The target is Rex, a redox-sensing transcriptional repressor from Actinomycetes.

Target sequence: MGKSPADAGDKGSSGSAGGPQPDIPSAAVARLATYLHVLRSMSETGAMVVSSGQLAAAAGVNSAILRKDLSHVGSGGVRGVGYDVSRLVARIALALGVEHNHNVVLAGAGHLGKALINRVGFDRRGIKIVAMVEADPELVGTSIAAAEGELQVRGLAEIPAICAEHRVEIAVLATSDENAQITCDSFVAAGVQQILNFTCVAPRVPEHVYVRPVDFALELQVMAFNATRRNSAEAQVVQRKSAPVGRTQTKQRSVGV

Starting binder sequence: SEKEKLKKKLRKLIKEFEKEAKKTGNERFKNQAELLKGLIEYIEKNPSAVKSLQGLPENWAALFEFLKKEQKKEEKEEKKQ

Backbone model:
């Protein structure tokens, strides 16, 4: 079996397809997608110009990382002024290939799947969820309200036809853990090679299929670690300023701070 | 017809998956056999889909071989324990 074939799948077709061929590091790609989302939200509120500091803060990165990321897309900020929002949106969208829609099938009609299908902003990222599928036969045939209308929940046996009809590139696994492997196997058999996995199960797939886990608990653990480190640094500063010195009478002063 | 040729390929795959499911007890083989039966029913109700599905039997054949390799790997590890 070997390692995940993230780099092996690039040789066959993806290197010659789509828009420009930038050498953008994969970690920077994820951040650029975040910047695009933030910039589009800013544009909706009427923002015409954004500083690197404003964009970095909104995206949750430092300004140095942001400027490095934006250098990959050839963006031209004006020193002391910032970036034109609409031009930056256009450049990032072109670099990410989201000027063309990428069709996605969402598996799982439970609470998570319903939340994902109603998430605002997919269309602005070039993502279209073309179908919702479910392994539970009691849910097949039901209708789900989505941001762009209504989708009927379809069965796993329909996955090959859906994927062929819509040339589906990406599948999202938001099923129960019990149904993750069977659903994933169905996408693999339908030719899908990119899978975003929200379940707690790590599906076993052939080497050419890439499964990307989404681990909300890990992300929260990182955030809690960062918050604890920040609070500890602040507590140490406060403690040094307000800590009673040996024979000093400053105890009432430290209480008053 | 192209529909009947496709169905014949899928029925052959179903038999292979069912045989391996019975031999090994591995539900992944059984699950795929059941899904292929559902696909045949879908094709009967949606004949226009046949053209776009012509290449899919090869994908299932590849999945079958992958599952067999995984099964052999698990059987070897169980014997070592």
């Amino acid at each position: 079996m070997g390692k995940s074939p993230a780099d092996a799948g690039d040789k066959g077709s993806s290197g010659s397809a789509g828009g420009p061929q930038p050498d953008i590091p994969s970690a920077a790609v994820a951040r650029l997608a975040t910047y695009l989302h933030v910039l589009r939200s800013m544009s909706e509120t009427g923002a015409m110009v954004v500083s690197s500091g404003q964009l970095a803060a909104a995206a949750g990165v430092n300004s140095a990382i942001l400027r490095k990321d934006l250098s990959h897309v050839g963006s031209g900020g004006v020193r002391g002024v910032g970036y034109d929002v609409s031009r930056l949106v256009a450049r990032i969208a072109l670099a990410l290939g989201v000027e063309h829609n990428h069709n996605v099938v969402l598996a799982g009609a439970g609470h998570l799947g319903k939340a994902l299908i109603n998430r605002v902003g997919f269309d602005r990222r070039g993502i279209k969820i073309v179908a919702m599928v479910e392994a539970d036969p009691e849910l097949v045939g039901t209708s789900i309200a989505a941001a762009e209308g209504e989708l009927q929940v379809r069965g796993l046996a329909e996955i090959p036809a859906i994927c062929a009809e819509h040339r589906v590139e990406i599948a999202v696994l938001a099923t129960s853990d019990e149904n993750a492997q069977i659903t994933c196997d169905s996408f693999v058999a339908a030719g899908v090679q990119q899978i975003l996995n929200f379940t707690c199960v790590a599906p076993r797939v052939p080497e050419h299929v890439y499964v990307r886990p989404v681990d909300f608990a890990l992300e929260l653990q990182v955030m809690a670690f960062n918050a604890t480190r920040r609070n500890s640094a602040e507590a140490q500063v406060v403690q040094r300023k307000s800590a009673p010195v040996g024979r000093t009478q400053t105890k009432q002063r430290s209480v008053g701070v | 017809s192209e529909k009947e040729k496709l169905k014949k390929k899928l029925r052959k795959l179903i038999k292979e998956f069912e045989k391996e499911a019975k031999k090994t007890g591995n539900e992944r083989f059984k699950n795929q056999a059941e899904l292929l039966k559902g696909l045949i029913e879908y094709i009967e109700k949606n004949p226009s889909a046949v053209k776009s599905l012509q290449g899919l039997p090869e994908n299932w054949a590849a999945l079958f071989e992958f599952l067999k390799k995984e099964q052999k790997k698990e059987e070897k590890e169980e014997k070592k324990q």

The structures and the binding outcomes below are all computed by a model; none is measured.

## Trial 1: positions 31 and 56

Assess whether Asn31Lys with Leu56Met damages predicted binding to the target. In the starting design, the first incumbent, binder Asn31 on helix 2 sits against target Ile182, and binder Leu56 on helix 3 rests on target Pro160 and Ala190.

Result: It does; predicted binding suffers badly, and the incumbent stays. The model finds no reliable placement for either new side chain, so their contacts can't be read. A likely cost is the charge that Lys31 brings beside nonpolar Ile182.

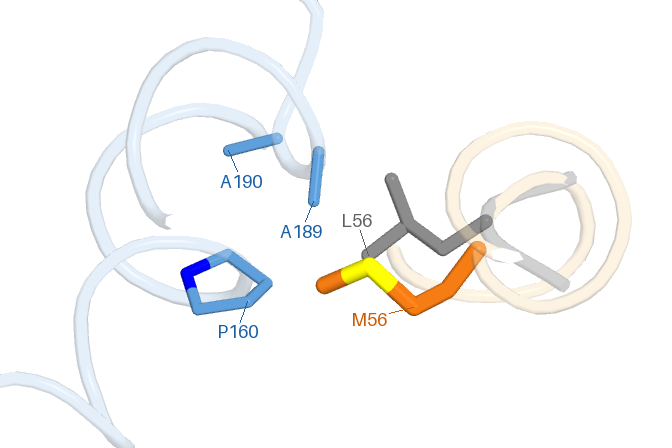
Leu56Met laid onto the earlier design's pose, with the old side chain gray, the new one orange, and target Pro160, Ala189 and Ala190 blue. Only one of the repeated predictions is pictured each time, with dashes for its possible hydrogen bonds; the text counts only contacts that most of the models share.

## Trial 2: positions 28 and 74

If you have time, could you check whether Arg28Gln plus Glu74Trp is predicted to give the target a stronger partner than the incumbent? Binder Arg28, on helix 2, lies along target Gln181, forms a salt bridge with Asp185 and hydrogen-bonds through its side chain to the backbone of Arg204, though its charge is also near that arginine's like charge. Binder Glu74, on helix 3, forms a salt bridge with Arg204.

Result: No, a much weaker one is predicted, and the incumbent stays. Neither new residue gets a dependable position. Both substitutions swap a charged side chain for a neutral one, so these residues' salt bridges to Asp185 and Arg204 can't form, which probably hurts.

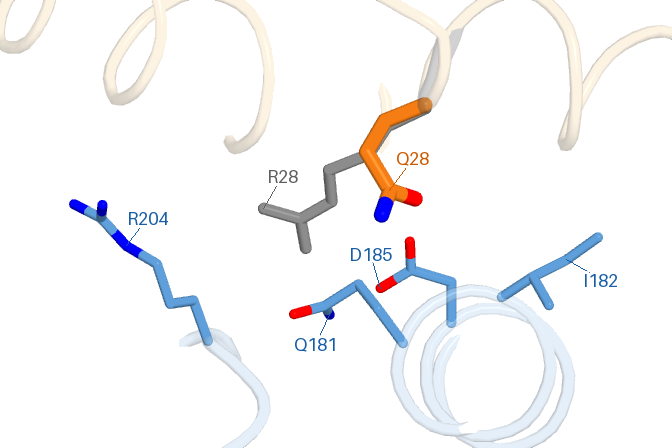
Arg28Gln laid onto the earlier design's pose, near target Gln181, Ile182, Asp185 and Arg204.

## Trial 3: positions 53 and 70

I'm curious whether Leu53Ala and Glu70Tyr together are predicted to leave the target bound more firmly than the incumbent does. Both positions are on binder helix 3. Leu53 covers target Pro160 and Ala161; Glu70 forms a salt bridge with target Arg204.

Result: No, far less firmly, by the model's estimate. The incumbent is kept. The predicted pose is too uncertain to show what Ala53 or Tyr70 touches. Alanine offers less nonpolar surface and tyrosine lacks glutamate's negative charge, so either loss may contribute.

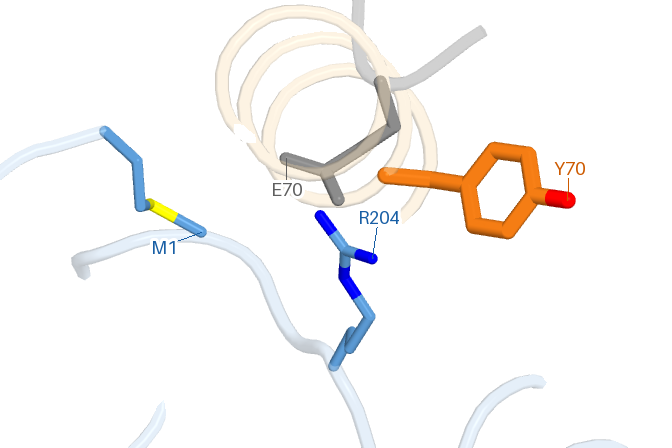
Glu70Tyr laid onto the earlier design's pose, with target Met1 and Arg204 drawn.

## Trial 4: positions 31 and 35

Imagine a version of the binder that differs from the incumbent only by Asn31Thr and Leu35Ile, both on helix 2. How would its predicted affinity for the target compare? Asn31 touches target Ile182, while Leu35 touches target Leu156 and Ile182.

Result: Higher predicted affinity than the reference, so this version becomes the incumbent. Thr31 keeps its contact with Ile182, and Ile35 stays on Leu156 but leaves Ile182. Nearby, unchanged binder Gln32 gains a hydrogen bond to target Ser186, which may help. The two substitutions aren't separated here.

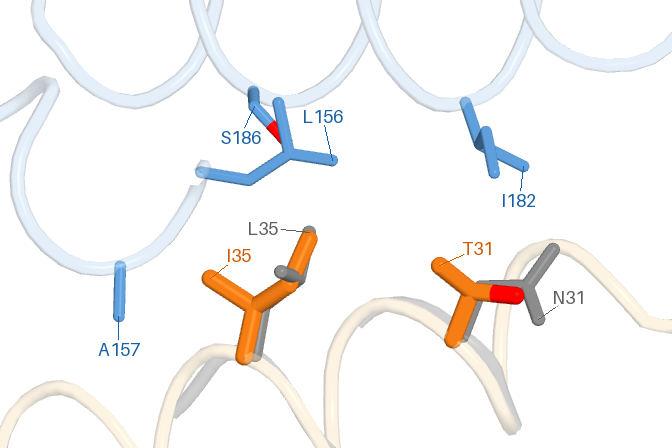
Asn31Thr and Leu35Ile near target Leu156, Ala157, Ile182 and Ser186.

## Trial 5: positions 28 and 56

Does the pair Arg28Gly and Leu56Ala render the binder less effective, by prediction, at binding the target? Arg28 still lies along target Gln181, pairs with Asp185 and hydrogen-bonds to the backbone of Arg204. Leu56 rests on target Pro160 and Ala190.

Result: Yes, much less effective, the model predicts; the incumbent stands. No trustworthy contacts emerge for Gly28 or Ala56. Glycine has no side chain with which to replace arginine's interactions, a probable part of the loss.

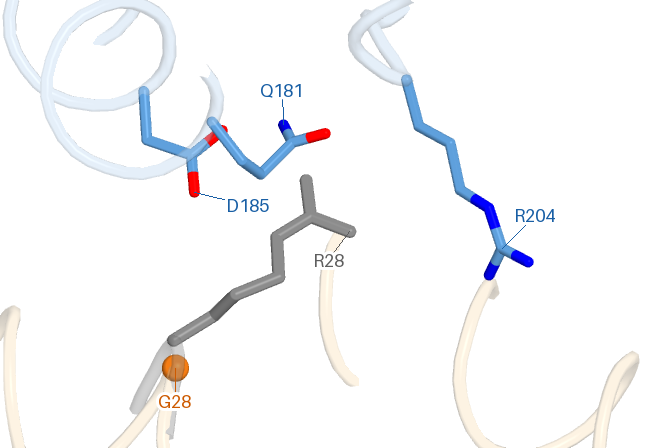
Arg28Gly near target Gln181, Asp185 and Arg204.

## Trial 6: positions 35 and 59

What are Ile35Val and Asn59Leu likely to do to predicted binding? Binder Ile35 lies on target Leu156. Binder Asn59, on helix 3, rests on target Ala189, and its side chain hydrogen-bonds to that residue's backbone.

Result: Likely diminish it severely, in the model's prediction, so the incumbent remains. The new side chains can't be placed with confidence. Leu59 is nonpolar and can't make asparagine's side-chain hydrogen bond, which plausibly matters; Val35 is also slightly smaller than isoleucine.

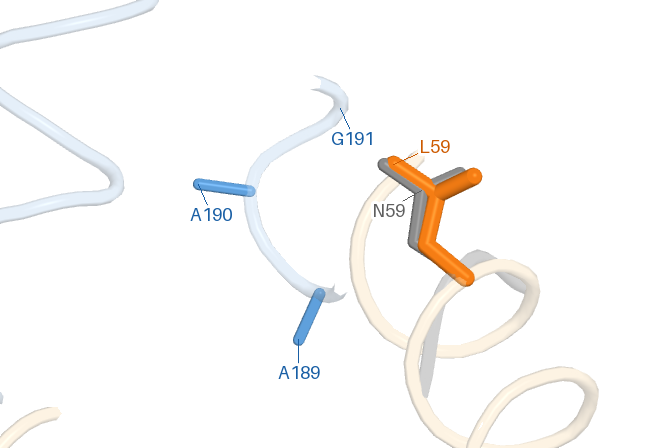
Asn59Leu near target Ala189, Ala190 and Gly191.

## Trial 7: positions 39 and 53

Assess whether Leu39Val with Leu53Val damages predicted binding to the target. Binder Leu39, on helix 2, and binder Leu53, on helix 3, both rest on target Pro160.

Result: It does; predicted binding drops sharply, and the incumbent holds. Val39 now meets target Ala157 instead of Pro160, while Val53 touches Pro160 and also Ala161. These contacts don't account for so large a drop. Valine's smaller nonpolar surface is one possible factor.

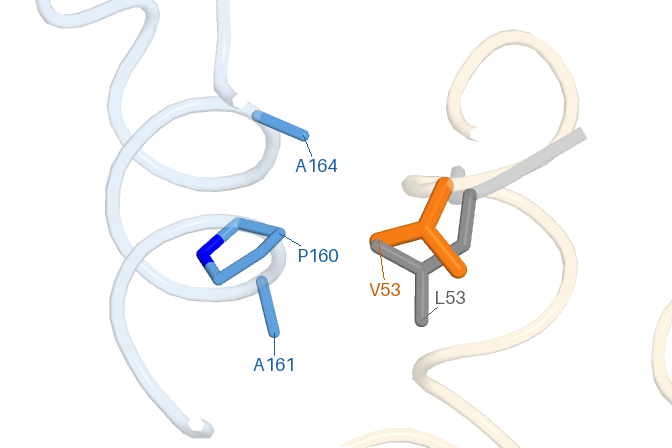
Leu53Val near target Pro160, Ala161 and Ala164.

## Trial 8: positions 35 and 60

Could you check, if there's time, whether Ile35Asn plus Trp60Lys is predicted to make a stronger partner for the target than the incumbent? Ile35 touches target Leu156. Binder Trp60, on helix 3, lies against target Pro160 and Ala189.

Result: No, a far weaker one is predicted, and the incumbent stays. The model can't settle where Asn35 or Lys60 goes. Both substitutions put a polar or charged group where a nonpolar one faced nonpolar target residues, a likely mismatch.

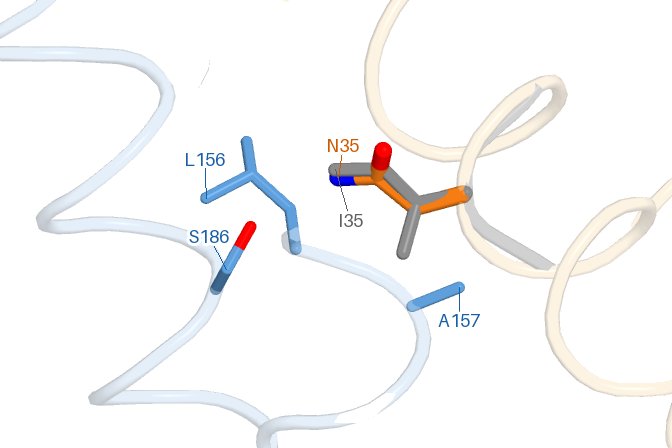
Ile35Asn laid onto the earlier design's pose, near target Leu156, Ala157 and Ser186.

## Trial 9: positions 32 and 53

I'd appreciate your insight: are Gln32His and Leu53Met predicted to leave the target bound more firmly than the incumbent does? Binder Gln32, on helix 2, hydrogen-bonds to target Ser186. Leu53 rests on target Pro160.

Result: No, much less firmly, according to the prediction, so the incumbent is retained. His32 gives up Ser186 for target Ile182 and Asp185, with a hydrogen bond to the latter. Met53 keeps Pro160 and adds Ala161, while unchanged Leu56 loses Ala190. With gains and losses mixed, the contacts don't explain the size of the fall.

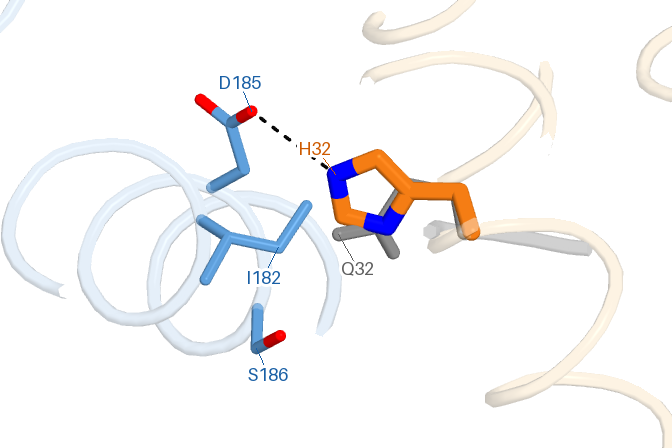
Gln32His near target Ile182, Asp185 and Ser186.

## Trial 10: positions 52 and 70

Imagine the incumbent with just two differences, Ser52Pro and Glu70Pro, both on helix 3. How would its predicted affinity for the target compare? Ser52 makes only marginal contact with target Ala164, whereas Glu70 holds a salt bridge with target Arg204.

Result: Far lower affinity than the reference, as modelled; the incumbent stays. Pro52 remains marginal, and Pro70 loses the salt bridge, keeping only a faint touch on Arg204. Binder Arg28 now sits near Arg204's like charge, while Lys73 no longer does. Proline fits poorly inside helices, so a strained helix 3 probably adds to the lost charge pair.

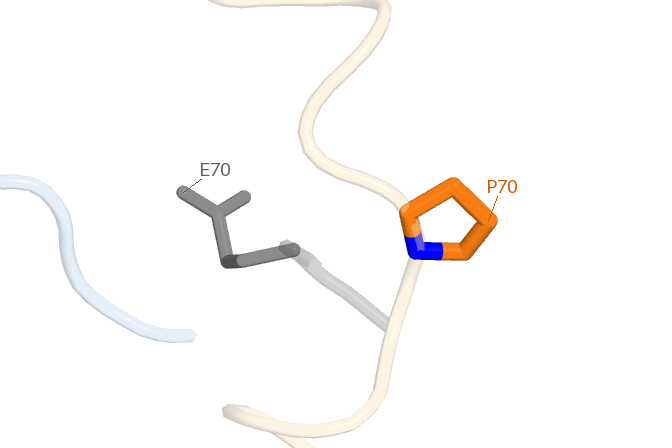
Glu70Pro with the old binder laid onto the new pose; no target residue is close enough to be drawn.

## Trial 11: positions 28 and 32

Do Arg28Lys and Gln32Val render the binder less effective, by prediction, at binding the target? Arg28 touches target Gln181, pairs with Asp185 and hydrogen-bonds to the backbone of Arg204. Gln32 hydrogen-bonds to target Ser186.

Result: Yes, far less effective by prediction, and the incumbent is unchanged. Neither replacement has a pose worth interpreting. Lys28 keeps the positive charge, so loss of charge there can't be the reason; Val32, being nonpolar, can't make glutamine's side-chain hydrogen bond, which may be.

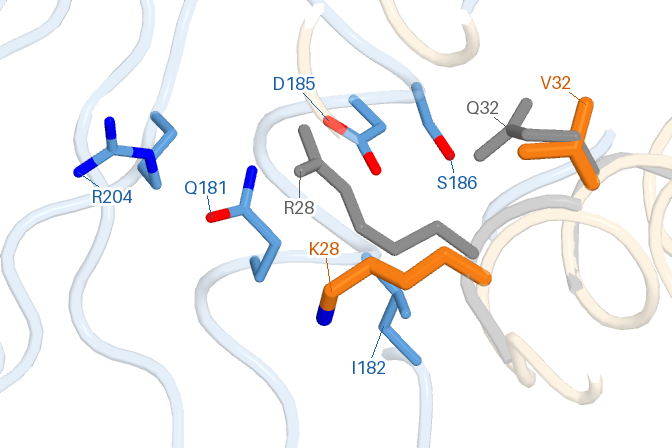
Arg28Lys and Gln32Val laid onto the earlier design's pose, near target Gln181, Ile182, Asp185, Ser186 and Arg204.

## Trial 12: positions 39 and 60

What's the combination of Leu39Val and Trp60Phe likely to do to predicted binding? Leu39 rests on target Pro160, and Trp60 on target Pro160 and Ala189.

Result: Likely enhance it, the model predicts, and this version becomes the incumbent. Val39 moves to target Ala157, and Phe60 keeps Ala189 but leaves Pro160. Leu56 also loses Ala190. Fewer contacts accompany a better prediction, so the contacts don't explain it. Phe60 does preserve an aromatic, nonpolar surface, and Val39 is evidently tolerable in this pairing.

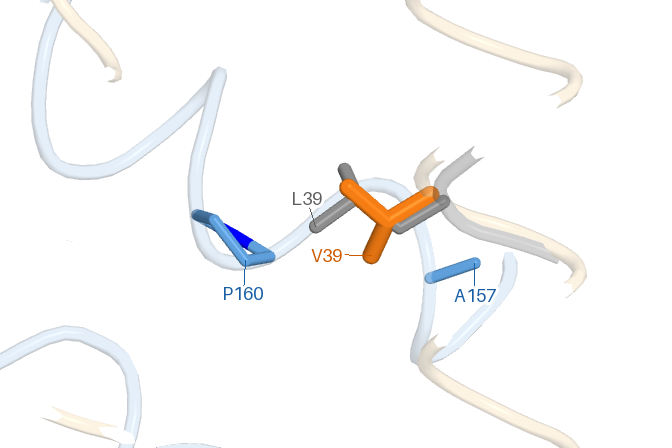
Leu39Val near target Ala157 and Pro160.

## Trial 13: positions 59 and 67

Assess whether Asn59Gln with Leu67Ala damages predicted binding to the target. Asn59 touches target Ala189 and hydrogen-bonds to its backbone. Binder Leu67, also on helix 3, only grazes target Asp185.

Result: It does; predicted binding falls steeply, and the incumbent remains. Gln59 still touches Ala189 but without the hydrogen bond, and Ala67 has no steady target contact. Gln32 also loses its bond to Ser186, while Lys73 moves away from Arg204's like charge. The lost hydrogen bonds are a plausible cause.

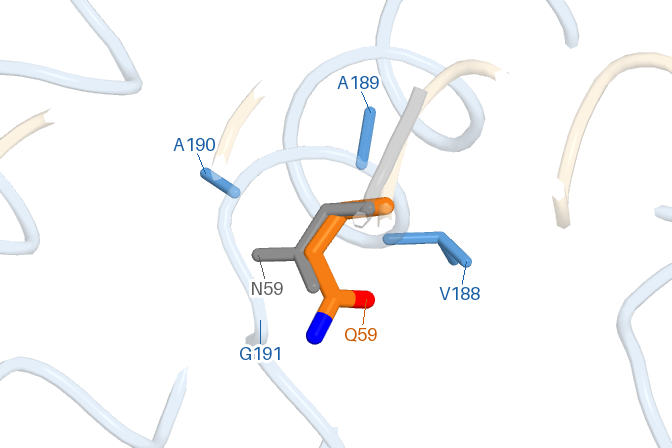
Asn59Gln near target Val188, Ala189, Ala190 and Gly191.

## Trial 14: positions 35 and 56

Would Ile35Pro plus Leu56Met be predicted to give the target a stronger partner than the incumbent? Ile35 lies on target Leu156, and Leu56 on target Pro160.

Result: No, a weaker one is predicted, and the incumbent stays. Pro35 shifts to target Ala157 and Pro160, and Met56 keeps Pro160 while adding Ala190. Around them, Gln32 gains Asp185, Val39 trades Ala157 for Pro160, Leu53 trades Pro160 for Ala164, and Tyr42 leaves Glu158. Proline's poor fit within a helix may explain the loss better than this reshuffling does.

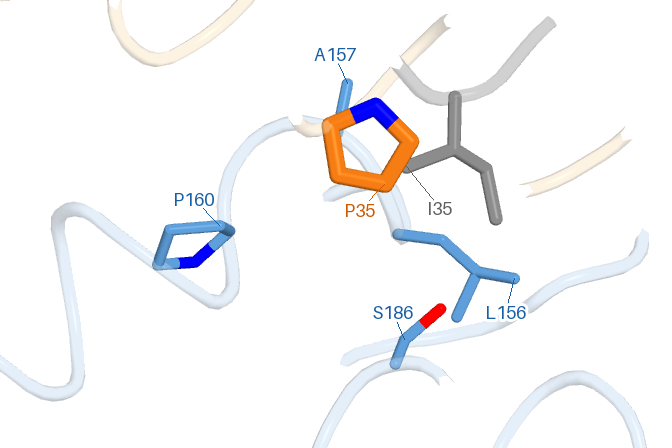
Ile35Pro near target Leu156, Ala157, Pro160 and Ser186.

## Trial 15: positions 31 and 63

I'm curious whether Thr31Leu and Leu63Tyr are predicted to leave the target bound more firmly than the incumbent does. Thr31 touches target Ile182, and binder Leu63, on helix 3, touches target Asp185.

Result: No, far less firmly, the model predicts, so the incumbent is kept. Leu31 stays on Ile182. Tyr63 hydrogen-bonds to Asp185 and reaches Val188, Ala189 and Pro206 as well. Ile35 gains Ala157 and Pro160, and Val39 swaps Ala157 for Pro160. Yet Arg28 loses its hydrogen bond to Arg204's backbone, and Gln32 its bond to Ser186. The larger tyrosine may cost more by disturbing these than it gains.

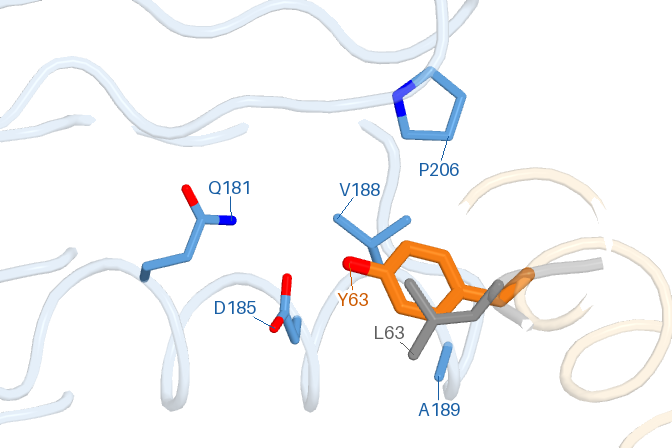
Leu63Tyr near target Gln181, Asp185, Val188, Ala189 and Pro206.

## Trial 16: positions 66 and 70

Picture the incumbent altered only by Phe66Leu and Glu70Asp, both on helix 3. How would its predicted affinity for the target compare? Phe66 covers target Arg204, Val205 and Pro206, and Glu70 pairs with Arg204.

Result: Much lower predicted affinity than the reference; the incumbent stands. Leu66 loses Arg204 but keeps Val205 and Pro206. Asp70 retains the salt bridge and also rests on Arg204. Arg28 loses its hydrogen bond to Arg204's backbone, Val39 swaps Ala157 for Pro160, and Tyr42 leaves Glu158. Since the charge pair survives, the loss of phenylalanine's larger aromatic surface is a likelier factor.

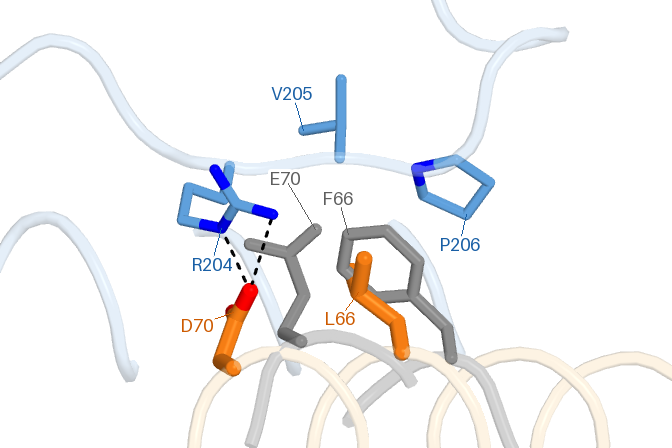
Phe66Leu and Glu70Asp near target Arg204, Val205 and Pro206.

## Trial 17: positions 53 and 63

Do Leu53Ala and Leu63Asp render the binder less effective, by prediction, at binding the target? Leu53 rests on target Pro160, and Leu63 on target Asp185.

Result: Yes, far less effective, as predicted by the model, and the incumbent is not replaced. Neither new side chain is placed reliably. Asp63 would bring a negative charge towards negatively charged Asp185, a probable penalty, and Ala53 offers less nonpolar surface.

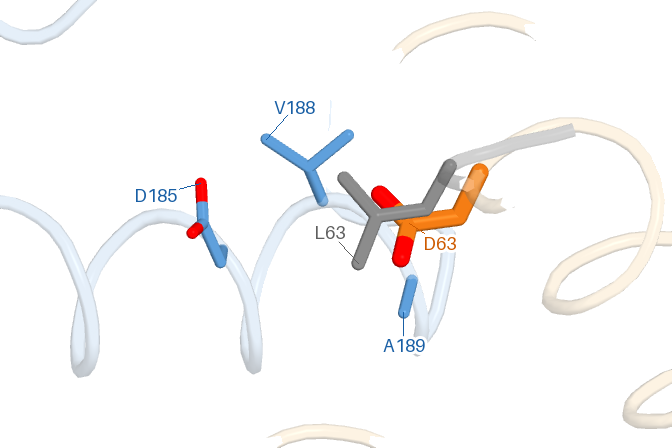
Leu63Asp near target Asp185, Val188 and Ala189.

## Which design is the overall best?

It is the incumbent from Trial 12, which carries Asn31Thr, Leu35Ile, Leu39Val and Trp60Phe. Its predicted binding is far better than the starting design's, and its modelled interface is confident.

Final binder sequence: SEKEKLKKKLRKLIKEFEKEAKKTGNERFKTQAEILKGVIEYIEKNPSAVKSLQGLPENFAALFEFLKKEQKKEEKEEKKQ

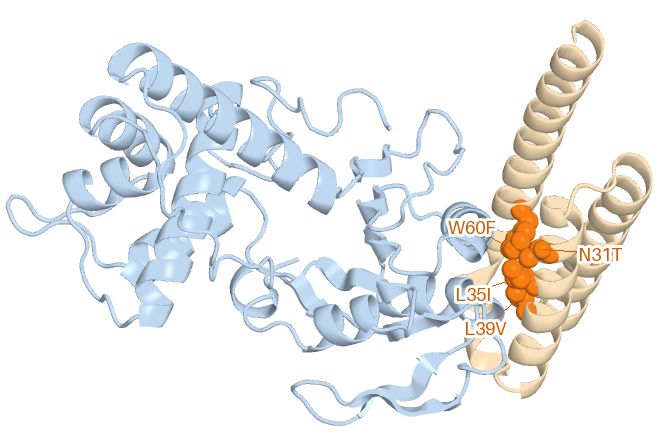
The whole final complex, with the target pale blue, the binder pale orange, and the side chains that differ from the start shown as orange spheres.

## What does this target want from a binder?

The predictions favor two binder helices that combine a nonpolar center with a few well-placed polar and charged groups. Every trial pairs two substitutions, so each lesson about a single position is tentative.

On helix 2, they favor arginine at 28, facing target Asp185 and the backbone of Arg204; glutamine, glycine and even lysine all appear in losing pairs. Threonine at 31, glutamine at 32 and isoleucine at 35 belong to the best design. At 35, valine, asparagine and proline fare worse in their pairs. Valine at 39 appears in both a losing and a winning pair, so its partner matters.

On helix 3, leucine at 53 and 56 suits the nonpolar surface around target Pro160, and no replacement tried at either place does better. Asparagine at 59 supplies a hydrogen bond to Ala189's backbone, and position 60 seems to want an aromatic residue. Leucine at 63 and phenylalanine at 66 are best kept. Glutamate at 70 answers target Arg204, though keeping that charge with aspartate doesn't rescue its pair.

What to avoid, on these predictions, is proline within either helix, a negative charge near target Asp185, and polar or charged groups at positions 35 and 60, which face nonpolar target residues. Extra contacts alone are a poor guide: some losing variants gain them, and the best design has fewer than its predecessor.